# Antibody swaps at the surface of an 8-oxo-dGTP diphosphatase

The target was an 8-oxo-dGTP diphosphatase from Hyphomicrobiales, a type of enzyme that hydrolyses an oxidized nucleotide before it can enter DNA.

Target sequence: MCIKSPLLLVVACALLDQNNRVLLTERPEGKSLAGLWEFPGGKVEQGETPEISLIRELEEELGVYVQVNNLHPLTFASHSYATFHLLMPLYLCDHYEGVAQGREGQNLEWVFINDLDKYSMPDADKPLVQVLKNHLL

Starting antibody Fv: VH: QVQLVQSGAEVKKPGASVKVSCKGSGYTSTHYSIHWVRQAPGQRLEWIGEILSYKGKTKYNQKFKGRVTLTVDISASTAYMELSSLRSEDTAVYYCARGELYVYPGIWGQGTLVTVSS VL: DVVMTQSPLSLPVTPGEPASISCRSSQSFTSWSDDNSLNWYLQKPGQSPQLLIYGVSNLASGVPDRFSGSGSGTDFTLKISRVEAEDVGVYYCMQSLKGLVTFGQGTKVEIK

Predicted structure:
């Protein structure tokens, strides 16, 4: 009997500010693995493209408004958890409207690229840090 | 093929303590949670608490009011639950379960029967 | 505390027929959460609970597609499109909405 691992598609964004910092959000109390820092994003819902889903998530979670042509694909994480497989595209975005706010109770930090290693992150997010460093430094 | 293997059954007298171990294998991530859940005979599942491996931070069901202590030894991939001041109503099968990102809890240990008899 | 109420508590089934189990939460699931805070478990006789569905509607690894989950707000449903003999056991819904976990009473599914 072949055991299949269902694919979970989650999109994420490296939002950049004018000072070469990227936004991380801290998983709030009440979520799985509370206290870990991650790139903002969320689950792609049925019928959405990854880009449309990310635009929706950024507005809902942060109050940040992004156009599709400002989302630049950079890399993806492909990570096996015990009950599912995560595929997580990471987009870069340095042009957006609004000021990021933790609308869902998450804490926010604008982090210099060289300081990203100081933050505890989910296993799937950790490899993305090196790709960002290689791309932005 | 993540597995959680728990320590064996225990028989205790009221007022004693029990410490149940839960050893993980098959994946060595350092960022996970371990939940503890019990099931008394014929009863529903009852959550005891959660421990976060990377901070040692715990969250407990208030019903257990300072009687439960959760710990984790990251280097040994082993979590522990200690329950003190045992009563006959604490007789149950005790489960550990591993939490990962987005999934709560996904992989369960085999259970440990703790019998408290006067 | 969030109370989870299952219905029915006992569900005799005929193999090949559909089955449906309801779970009602005392608090509404008001916003999307990447934790997907409503799960379904099956505890077969003599076994540990096994995850069937996480986040309302996502099948866990190795779970047959005859199982499905749905719902929103306070009302959630697990469906089995065609019950098989191996589906007997106690089904639990579970929530973790505020980081505190509670389970429903369980629904015992058995062959009649």
């Amino acid at each position: 009997m072949c055991i299949k691992s269902p694919l979970l598609l989650v999109v994420a964004c490296a939002l950049l500010d004018q000072n070469n910092r990227v936004l991380l959000t801290e998983r709030p109390e009440g979520k799985s693995l509370a206290g870990l820092w991650e790139f903002p994003g969320g689950k792609v819902e049925q019928g959405e493209t990854p880009e449309i889903s990310l635009i929706r998530e950024l507005e809902e979670e942060l109050g940040v408004y992004v156009q599709v042509n400002n989302l630049h694909p950079l890399t993806f994480a492909s990570h096996s958890y015990a009950t599912f497989h995560l595929l997580m595209p990471l987009y870069l975005c340095d042009h957006y409207e609004g000021v990021a706010q933790g609308r869902e109770g998450q804490n926010l930090e604008w982090v210099f690229i060289n300081d990203l290693d100081k933050y505890s992150m989910p296993d799937a997010d950790k490899p993305l840090v090196q790709v960002l460093k290689n791309h932005l430094l | 093929q993540v597995q959680l293997v728990q320590s064996g059954a225990e028989v205790k007298k009221p007022g004693a303590s029990v410490k149940v171990s839960c050893k993980g294998s098959g994946y060595t991530s350092t960022h996970y949670s371990i939940h503890w859940v019990r099931q008394a005979p014929g009863q529903r599942l009852e959550w005891i608490g959660e421990i976060l491996s990377y901070k040692g931070k715990t969250k407990y069901n208030q019903k257990f009011k300072g009687r439960v202590t959760l710990t984790v030894d990251i280097s040994a991939s082993t979590a522990y639950m200690e329950l003190s001041s045992l009563r006959s109503e604490d007789t149950a099968v005790y489960y550990c379960a591993r939490g990962e990102l987005y999934v709560y809890p996904g992989i369960w240990g085999q259970g440990t029967l703790v019998t408290v008899s006067s | 505390d969030v109370v989870m109420t299952q219905s029915p508590l006992s569900l005799p089934v005929t193999p090949g027929e559909p089955a449906s189990i309801s779970c009602r939460s005392s608090q509404s699931f008001t916003s999307w959460s990447d934790d997907n805070s409503l799960n379904w478990y099956l505890q077969k006789p003599g076994q540990s609970p096994q995850l069937l569905i996480y986040g309302v509607s996502n099948l866990a690894s190795g779970v047959p597609d005859r199982f499905s989950g749905s719902g929103s707000g306070t009302d959630f449903t697990l469906k089995i499109s065609r019950v098989e003999a191996e589906d007997v056991g106690v089904y639990y819904c579970m929530q973790s909405l505020k980081g505190l976990v509670t389970f429903g009473q369980g629904t015992k599914v058995e062959i009649k």

The site comprised the target's Arg27–Leu36 stretch, a largely hydrophobic patch around Leu8, Val10 and Tyr81–Phe84, and an edge bearing Asp123 and Lys126. Antibody residues are marked heavy or light and numbered sequentially along each chain; unmarked residues belong to the target. All structures and binding changes here were computed predictions, not experimental observations.

## Heavy CDR3 and light CDR1

In the heavy Tyr104→Glu candidate, predicted recognition of the target improved over the starting design. The glutamate still rested against Ser32 and added a hydrogen bond to the Leu33 backbone. Either that bond or relief from a bulky ring could have helped. The swap was kept.

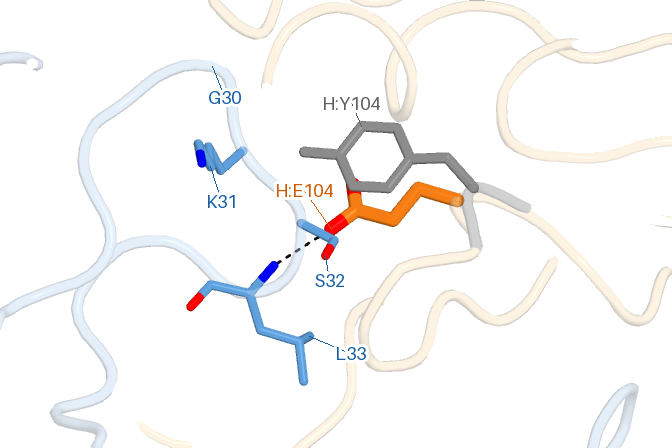
Heavy Tyr104→Glu beside target Ser32 and Leu33, with the old side chain gray, the new one orange and target residues blue. In every panel, a dashed line is a polar contact in that particular model; the description keeps to bonds found in a majority of the models.

In simulations of the complex, the light Ser33→Lys candidate was predicted to bind about as favorably as the best design so far. Serine had only grazed Lys31 and Glu104. Lysine reached Glu60 for a salt bridge but also approached Arg56, so attraction and repulsion may have cancelled. Serine stayed.

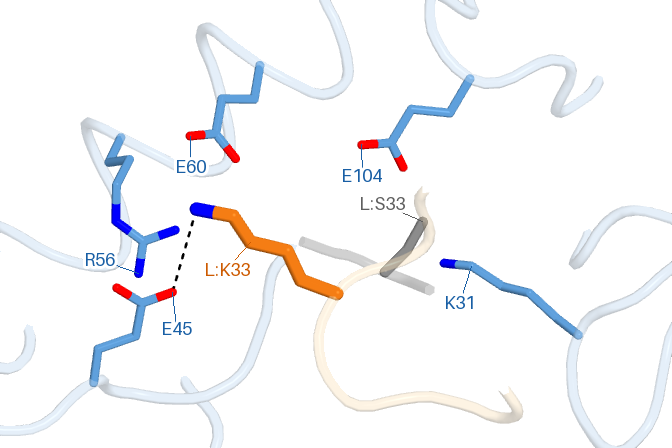
Light Ser33→Lys with target Lys31, Arg56, Glu60 and Glu104.

## The heavy loops across the site

With heavy Ser29→Asp applied, contact with the target was expected to strengthen. Serine had hydrogen-bonded to Asp123; aspartate bonded to His79 instead, while lying against Asp123 despite their like charges. The backbones of heavy Thr30 and His31 now bonded to Asp123, and heavy Thr30 also bonded to Lys126. Better seating of the whole loop plausibly outweighed the repulsion. The swap was carried forward.

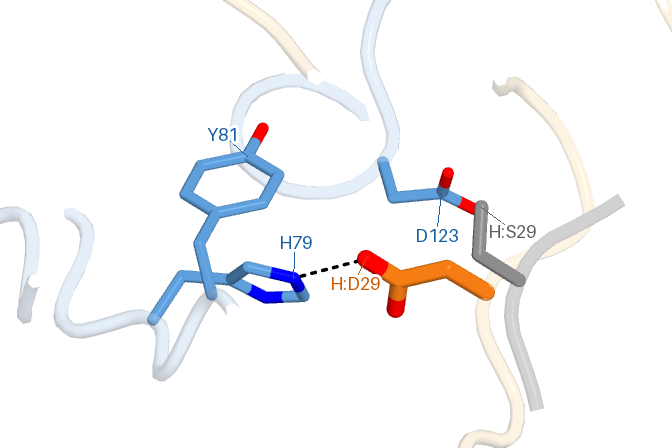
Heavy Ser29→Asp with target His79, Tyr81 and Asp123.

In the candidate combining heavy Tyr54→Phe, Lys57→Arg, Tyr102→Asp and Val103→Gln, predicted recognition was far poorer than in the best design so far. Heavy Phe54 kept its leucine contacts but lost the hydroxyl's bonds to the target backbone, and heavy Arg57 preserved a salt bridge to Glu29. Heavy Gln103 stayed against Phe84 and bonded to Thr83.

Heavy Asp102 gained a salt bridge to Arg27 but surrendered the ring's packing against Leu8, Val10, Lys43 and Phe84. Light-chain contacts with Thr83 and Phe84 also dropped away. Stripping the ring from a hydrophobic patch was a likely cost, though no swap was isolated. None was kept.

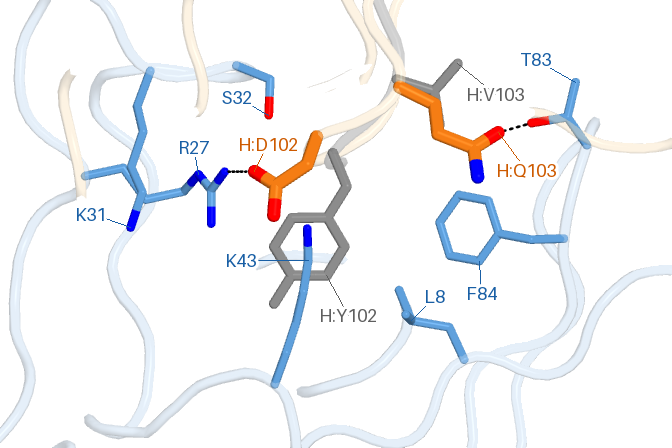
Heavy Tyr102→Asp and Val103→Gln with target Leu8, Arg27, Thr83 and Phe84.

The heavy His31→Asn candidate was modelled to bind about as well as the best design so far. Asparagine preserved the Leu36 contact and the main-chain bond to Asp123, and exchanged a hydrogen bond to Lys126 for one to the Met121 backbone. This looked like an even trade, and histidine stayed.

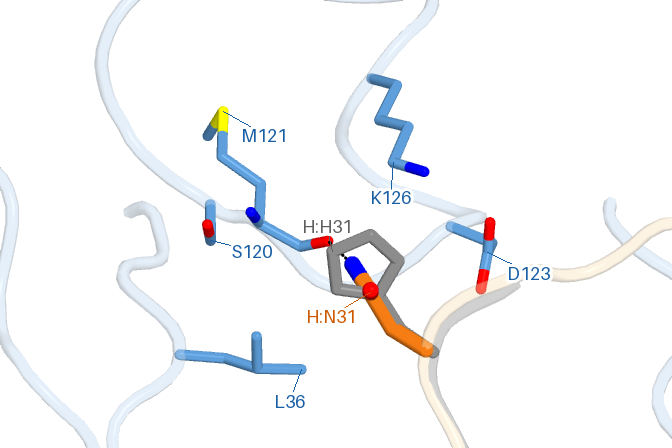
Heavy His31→Asn with target Leu36, Met121, Asp123 and Lys126.

After heavy Glu104→Asp, contact with the target was expected to persist essentially unchanged. Both acids leaned on Ser32, and the glutamate's earlier bond to Leu33 did not appear in this comparison, suggesting that its reach mattered little. Elsewhere, contacts were gained at Gly30 and Lys126 and lost at Leu33, Thr83 and Phe84. The swap was not adopted.

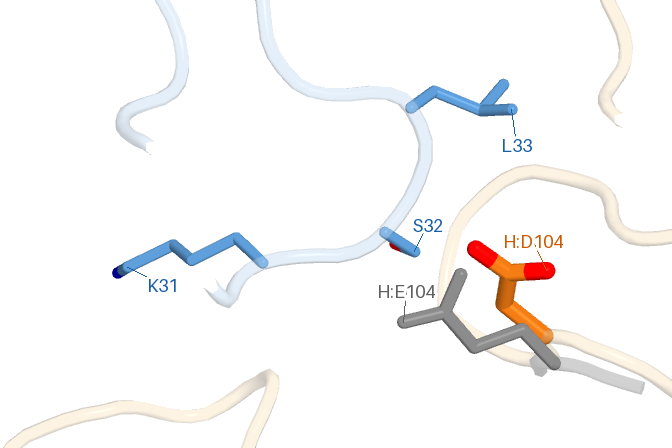
Heavy Glu104→Asp with target Lys31, Ser32 and Leu33.

## Heavy CDR1 and the light loops

With heavy Asp29→Ser and light Asp35→Lys, Asn36→Phe and Leu59→Gln, computed recognition fell far below that of the best design so far. Heavy Ser29 bonded to Asp123 again, but the His79 bond and the neighboring backbone bonds to Asp123 vanished. Light Asp35 had touched Lys31, whereas lysine found no lasting partner, perhaps repelled by Arg27 and Lys31.

Light Phe36 replaced a hydrogen bond to Lys43 with packing against Leu8 and Lys43, and light Gln59 bonded to Lys4 where leucine had skimmed Pro6. These new contacts evidently did not compensate, and the set was dropped.

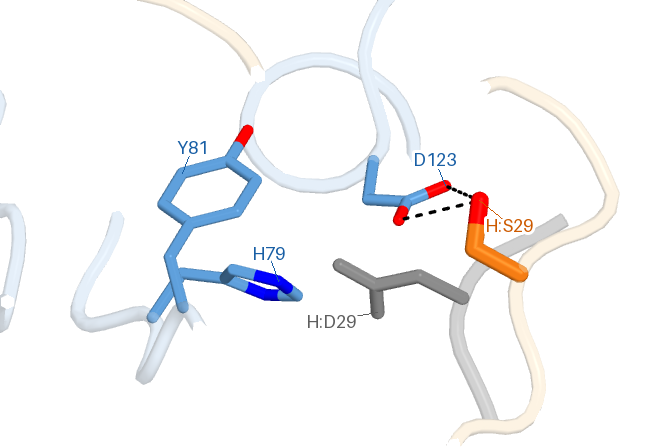
Heavy Asp29→Ser with target His79, Tyr81 and Asp123.

## Around target Leu33 and Leu36

In simulations, the candidate with heavy His31→Asn, Tyr54→Phe, Lys55→Asn and Glu104→Gly was predicted to bind more favorably than the best design so far. Heavy Asn31 again traded Lys126 for the Met121 backbone. Heavy Phe54 gave up hydrogen bonds to the Leu33 and Ala34 backbone but lay across Gly35 as well as Leu33 and Leu36; a glycine lets a flat ring come close to the main chain.

Heavy Asn55 lost the lysine's marginal contacts, and heavy Gly104 only brushed Ser32, so an acid there appeared dispensable. Nearby, heavy Glu100 gained a hydrogen bond to Thr83. No single swap could be credited, and all four were carried forward.

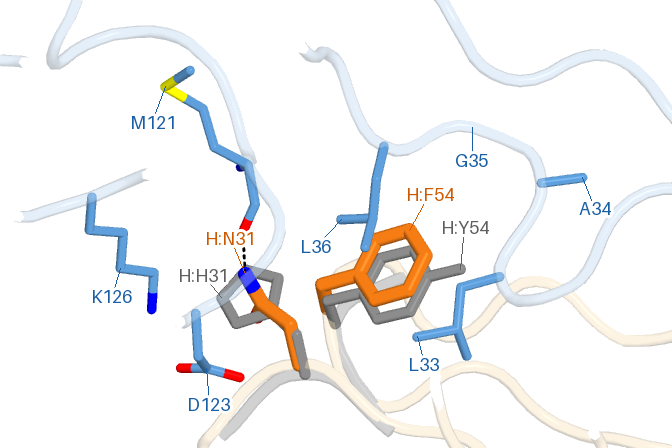
Heavy His31→Asn and Tyr54→Phe with target Leu33, Gly35, Leu36, Met121 and Asp123.

When heavy Phe54→Ile was applied, contact with the target was predicted to weaken sharply. The ring had covered Leu33, Gly35 and Leu36, whereas isoleucine scarcely reached Leu36 and Ser120. Hydrophobicity alone seemed insufficient: this surface probably needed the length and flat face of an aromatic side chain. Phenylalanine stayed.

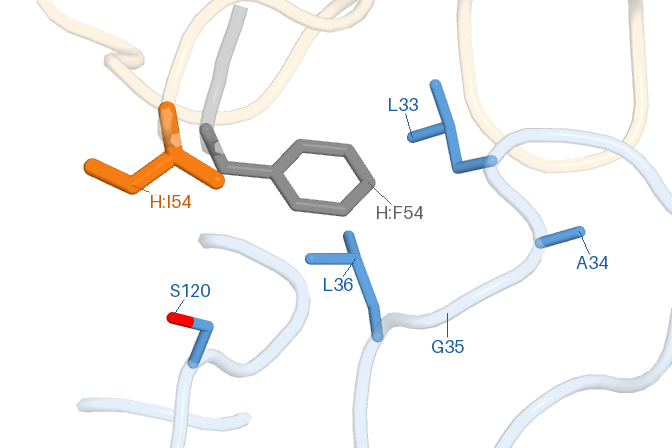
Heavy Phe54→Ile with target Leu33, Gly35, Leu36 and Ser120.

In the candidate carrying heavy Asn31→Trp, Phe54→Lys and Gly106→Gln with light Asp35→Glu, predicted recognition was much poorer than in the best design so far. Heavy Trp31 touched Leu36 and Ser120 but lost the Met121 bond. Heavy Lys54 abandoned the ring's packing and put a positive charge near Lys126. Heavy Gln106 bonded to Thr83, which glycine had hardly reached, while heavy Glu100 lost its own bonds there.

Light Glu35 held the Arg27 salt bridge but let go of Lys31 and Ser32, so conserving charge had not conserved fit. Any of these losses could have contributed, and the set was discarded.

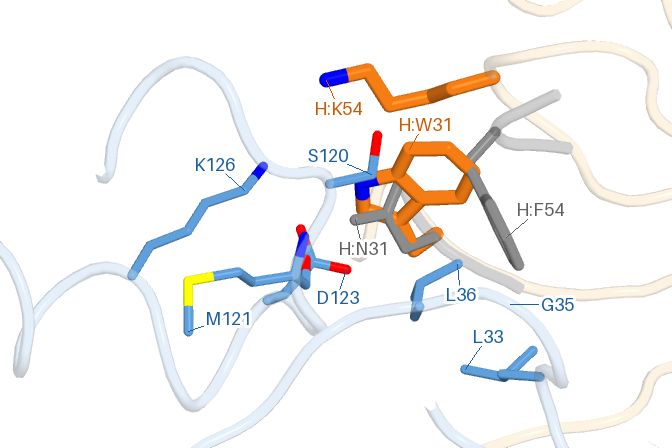
Heavy Asn31→Trp and Phe54→Lys with target Leu33, Leu36, Ser120, Met121 and Lys126.

## The His79 and Asp123 edge

The heavy Asp29→Lys candidate was computed to bind less favorably than the best design so far. A positive charge might have seemed a natural partner for Asp123, yet lysine made only glancing contact with it and with Lys126. The His79 bond disappeared, as did the bonds from heavy Thr30 to Asp123 and Lys126. Loop geometry apparently counted for more than charge matching, and aspartate stayed.

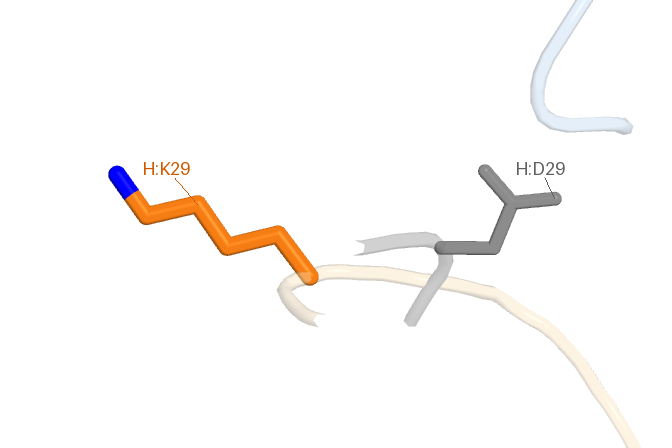
Heavy Asp29→Lys, with the old binder laid onto the new pose and no target residue near enough to draw.

With heavy Asp29→Ser, Asn31→His and Phe54→Tyr plus light Asp35→Lys, contact was expected to weaken greatly. The heavy swaps restored starting residues and their hydrogen bonds: serine to Asp123, histidine to Lys126, and tyrosine to the Leu33 and Ala34 backbone. Bonds to His79 and Met121 were lost, along with those from heavy Glu100 to Thr83.

Light Lys35 forfeited the Arg27 salt bridge, the Lys31 packing and the Ser32 hydrogen bonds. Reversing charge beside this basic stretch was probably costly, although it was never tested alone. Nothing was kept.

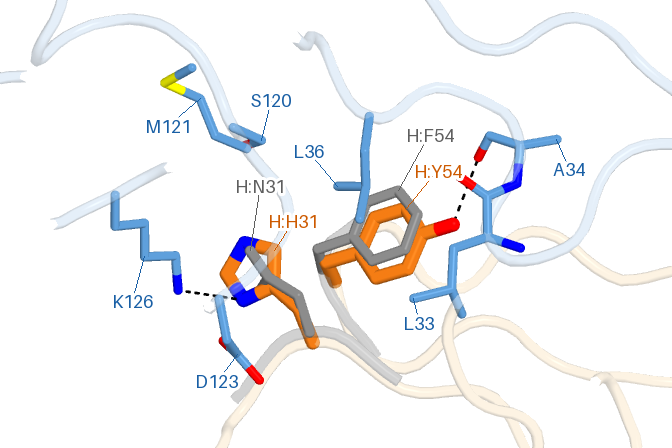
Heavy Asn31→His and Phe54→Tyr with target Leu33, Ala34, Leu36, Met121 and Lys126.

With heavy Asp29→Ser alone, predicted recognition was poorer than in the best design so far. Serine bonded directly to Asp123, but the His79 bond went, together with the backbone bonds from heavy Thr30 and Asn31 to Asp123 and the heavy Thr30 bond to Lys126. This supported the idea that aspartate helped position its neighbors, and it was retained.

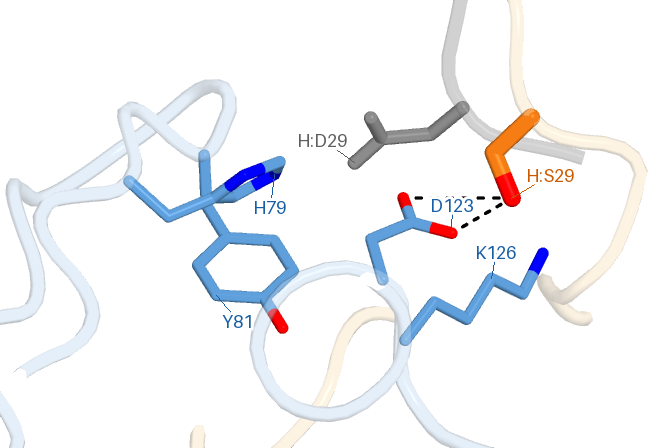
Heavy Asp29→Ser with target His79, Tyr81, Asp123 and Lys126.

## Both CDR1 loops near Ser32 and Leu33

In the modelled complex, the light Asn36→Asp candidate bound about as favorably as the best design so far. Asparagine had only skirted Ser32, while aspartate formed a salt bridge with Lys43. However, the adjacent light Asp35 lost its hold on Arg27, Lys31 and the Ser32 backbone. The new pairing seemed to come at the expense of the old, and asparagine stayed.

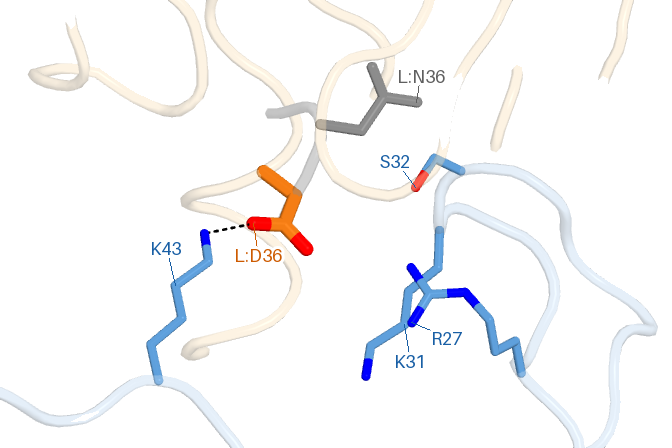
Light Asn36→Asp with target Arg27, Lys31, Ser32 and Lys43.

When heavy Tyr32→Ile was applied, contact with the target was predicted to weaken. Both side chains made only faint contact with Leu33, so direct contacts did not explain the result. Heavy Asp29 did come away from His79 and Asp123, suggesting that the tyrosine supported the loop's shape. The swap was rejected.

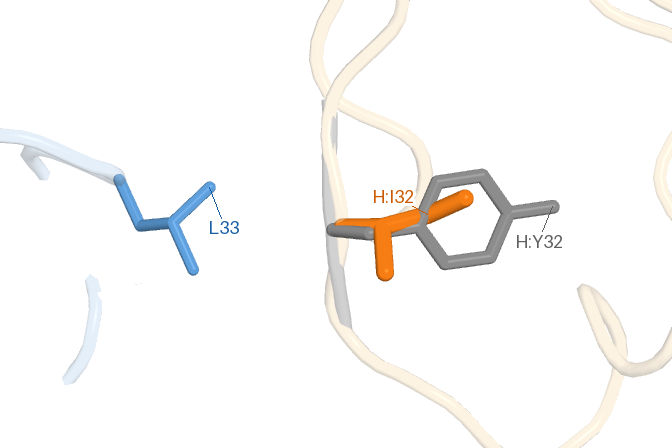
Heavy Tyr32→Ile beside target Leu33.

## The whole interface

The best design overall carried heavy Ser29→Asp, His31→Asn, Tyr54→Phe, Lys55→Asn and Tyr104→Gly, with the light chain unchanged. It was predicted to bind far better than the start, through a confidently modelled interface.

Final sequence: VH: QVQLVQSGAEVKKPGASVKVSCKGSGYTDTNYSIHWVRQAPGQRLEWIGEILSFNGKTKYNQKFKGRVTLTVDISASTAYMELSSLRSEDTAVYYCARGELYVGPGIWGQGTLVTVSS VL: DVVMTQSPLSLPVTPGEPASISCRSSQSFTSWSDDNSLNWYLQKPGQSPQLLIYGVSNLASGVPDRFSGSGSGTDFTLKISRVEAEDVGVYYCMQSLKGLVTFGQGTKVEIK

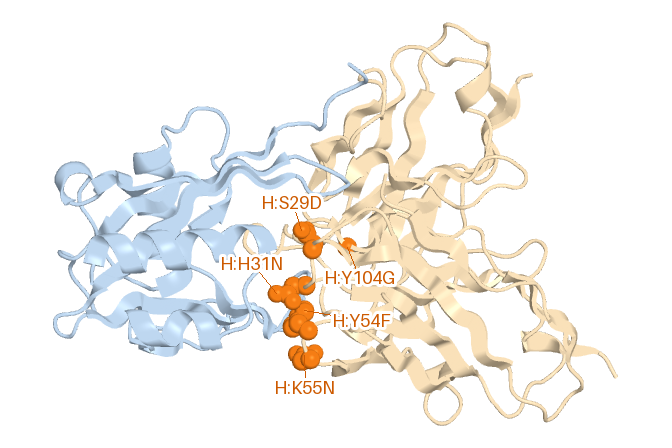
The final complex, with the target pale blue, the antibody pale orange and side chains that differ from the start as orange spheres.

The predictions favored a heavy CDR3 that covered the hydrophobic patch: heavy Leu101 against Leu33, Tyr81 and Pro122, heavy Tyr102 against Leu8, Val10 and Phe84, and heavy Val103 against Thr83 and Phe84, with heavy Glu100 hydrogen-bonding to Ala82 and Thr83. They also favored an aromatic ring at heavy 54 over Leu33–Leu36, and aspartate at heavy 29 bonding to His79 while the following backbone engaged Asp123. Tyrosine at heavy 32 seemed to support that arrangement. Heavy 31 accepted histidine or asparagine, and heavy 104 needed no large side chain. Aspartate at light 35 appeared best suited to Arg27 and Ser32, though its replacements were tested only in combinations.

The predictions argued against replacing the rings at heavy 32 or 54 with isoleucine, and against serine or lysine at heavy 29. Combined swaps also cautioned against lysine at heavy 54 or light 35 and aspartate at heavy 102. New salt bridges brought no predicted gain when they came with a nearby like charge or displaced existing contacts.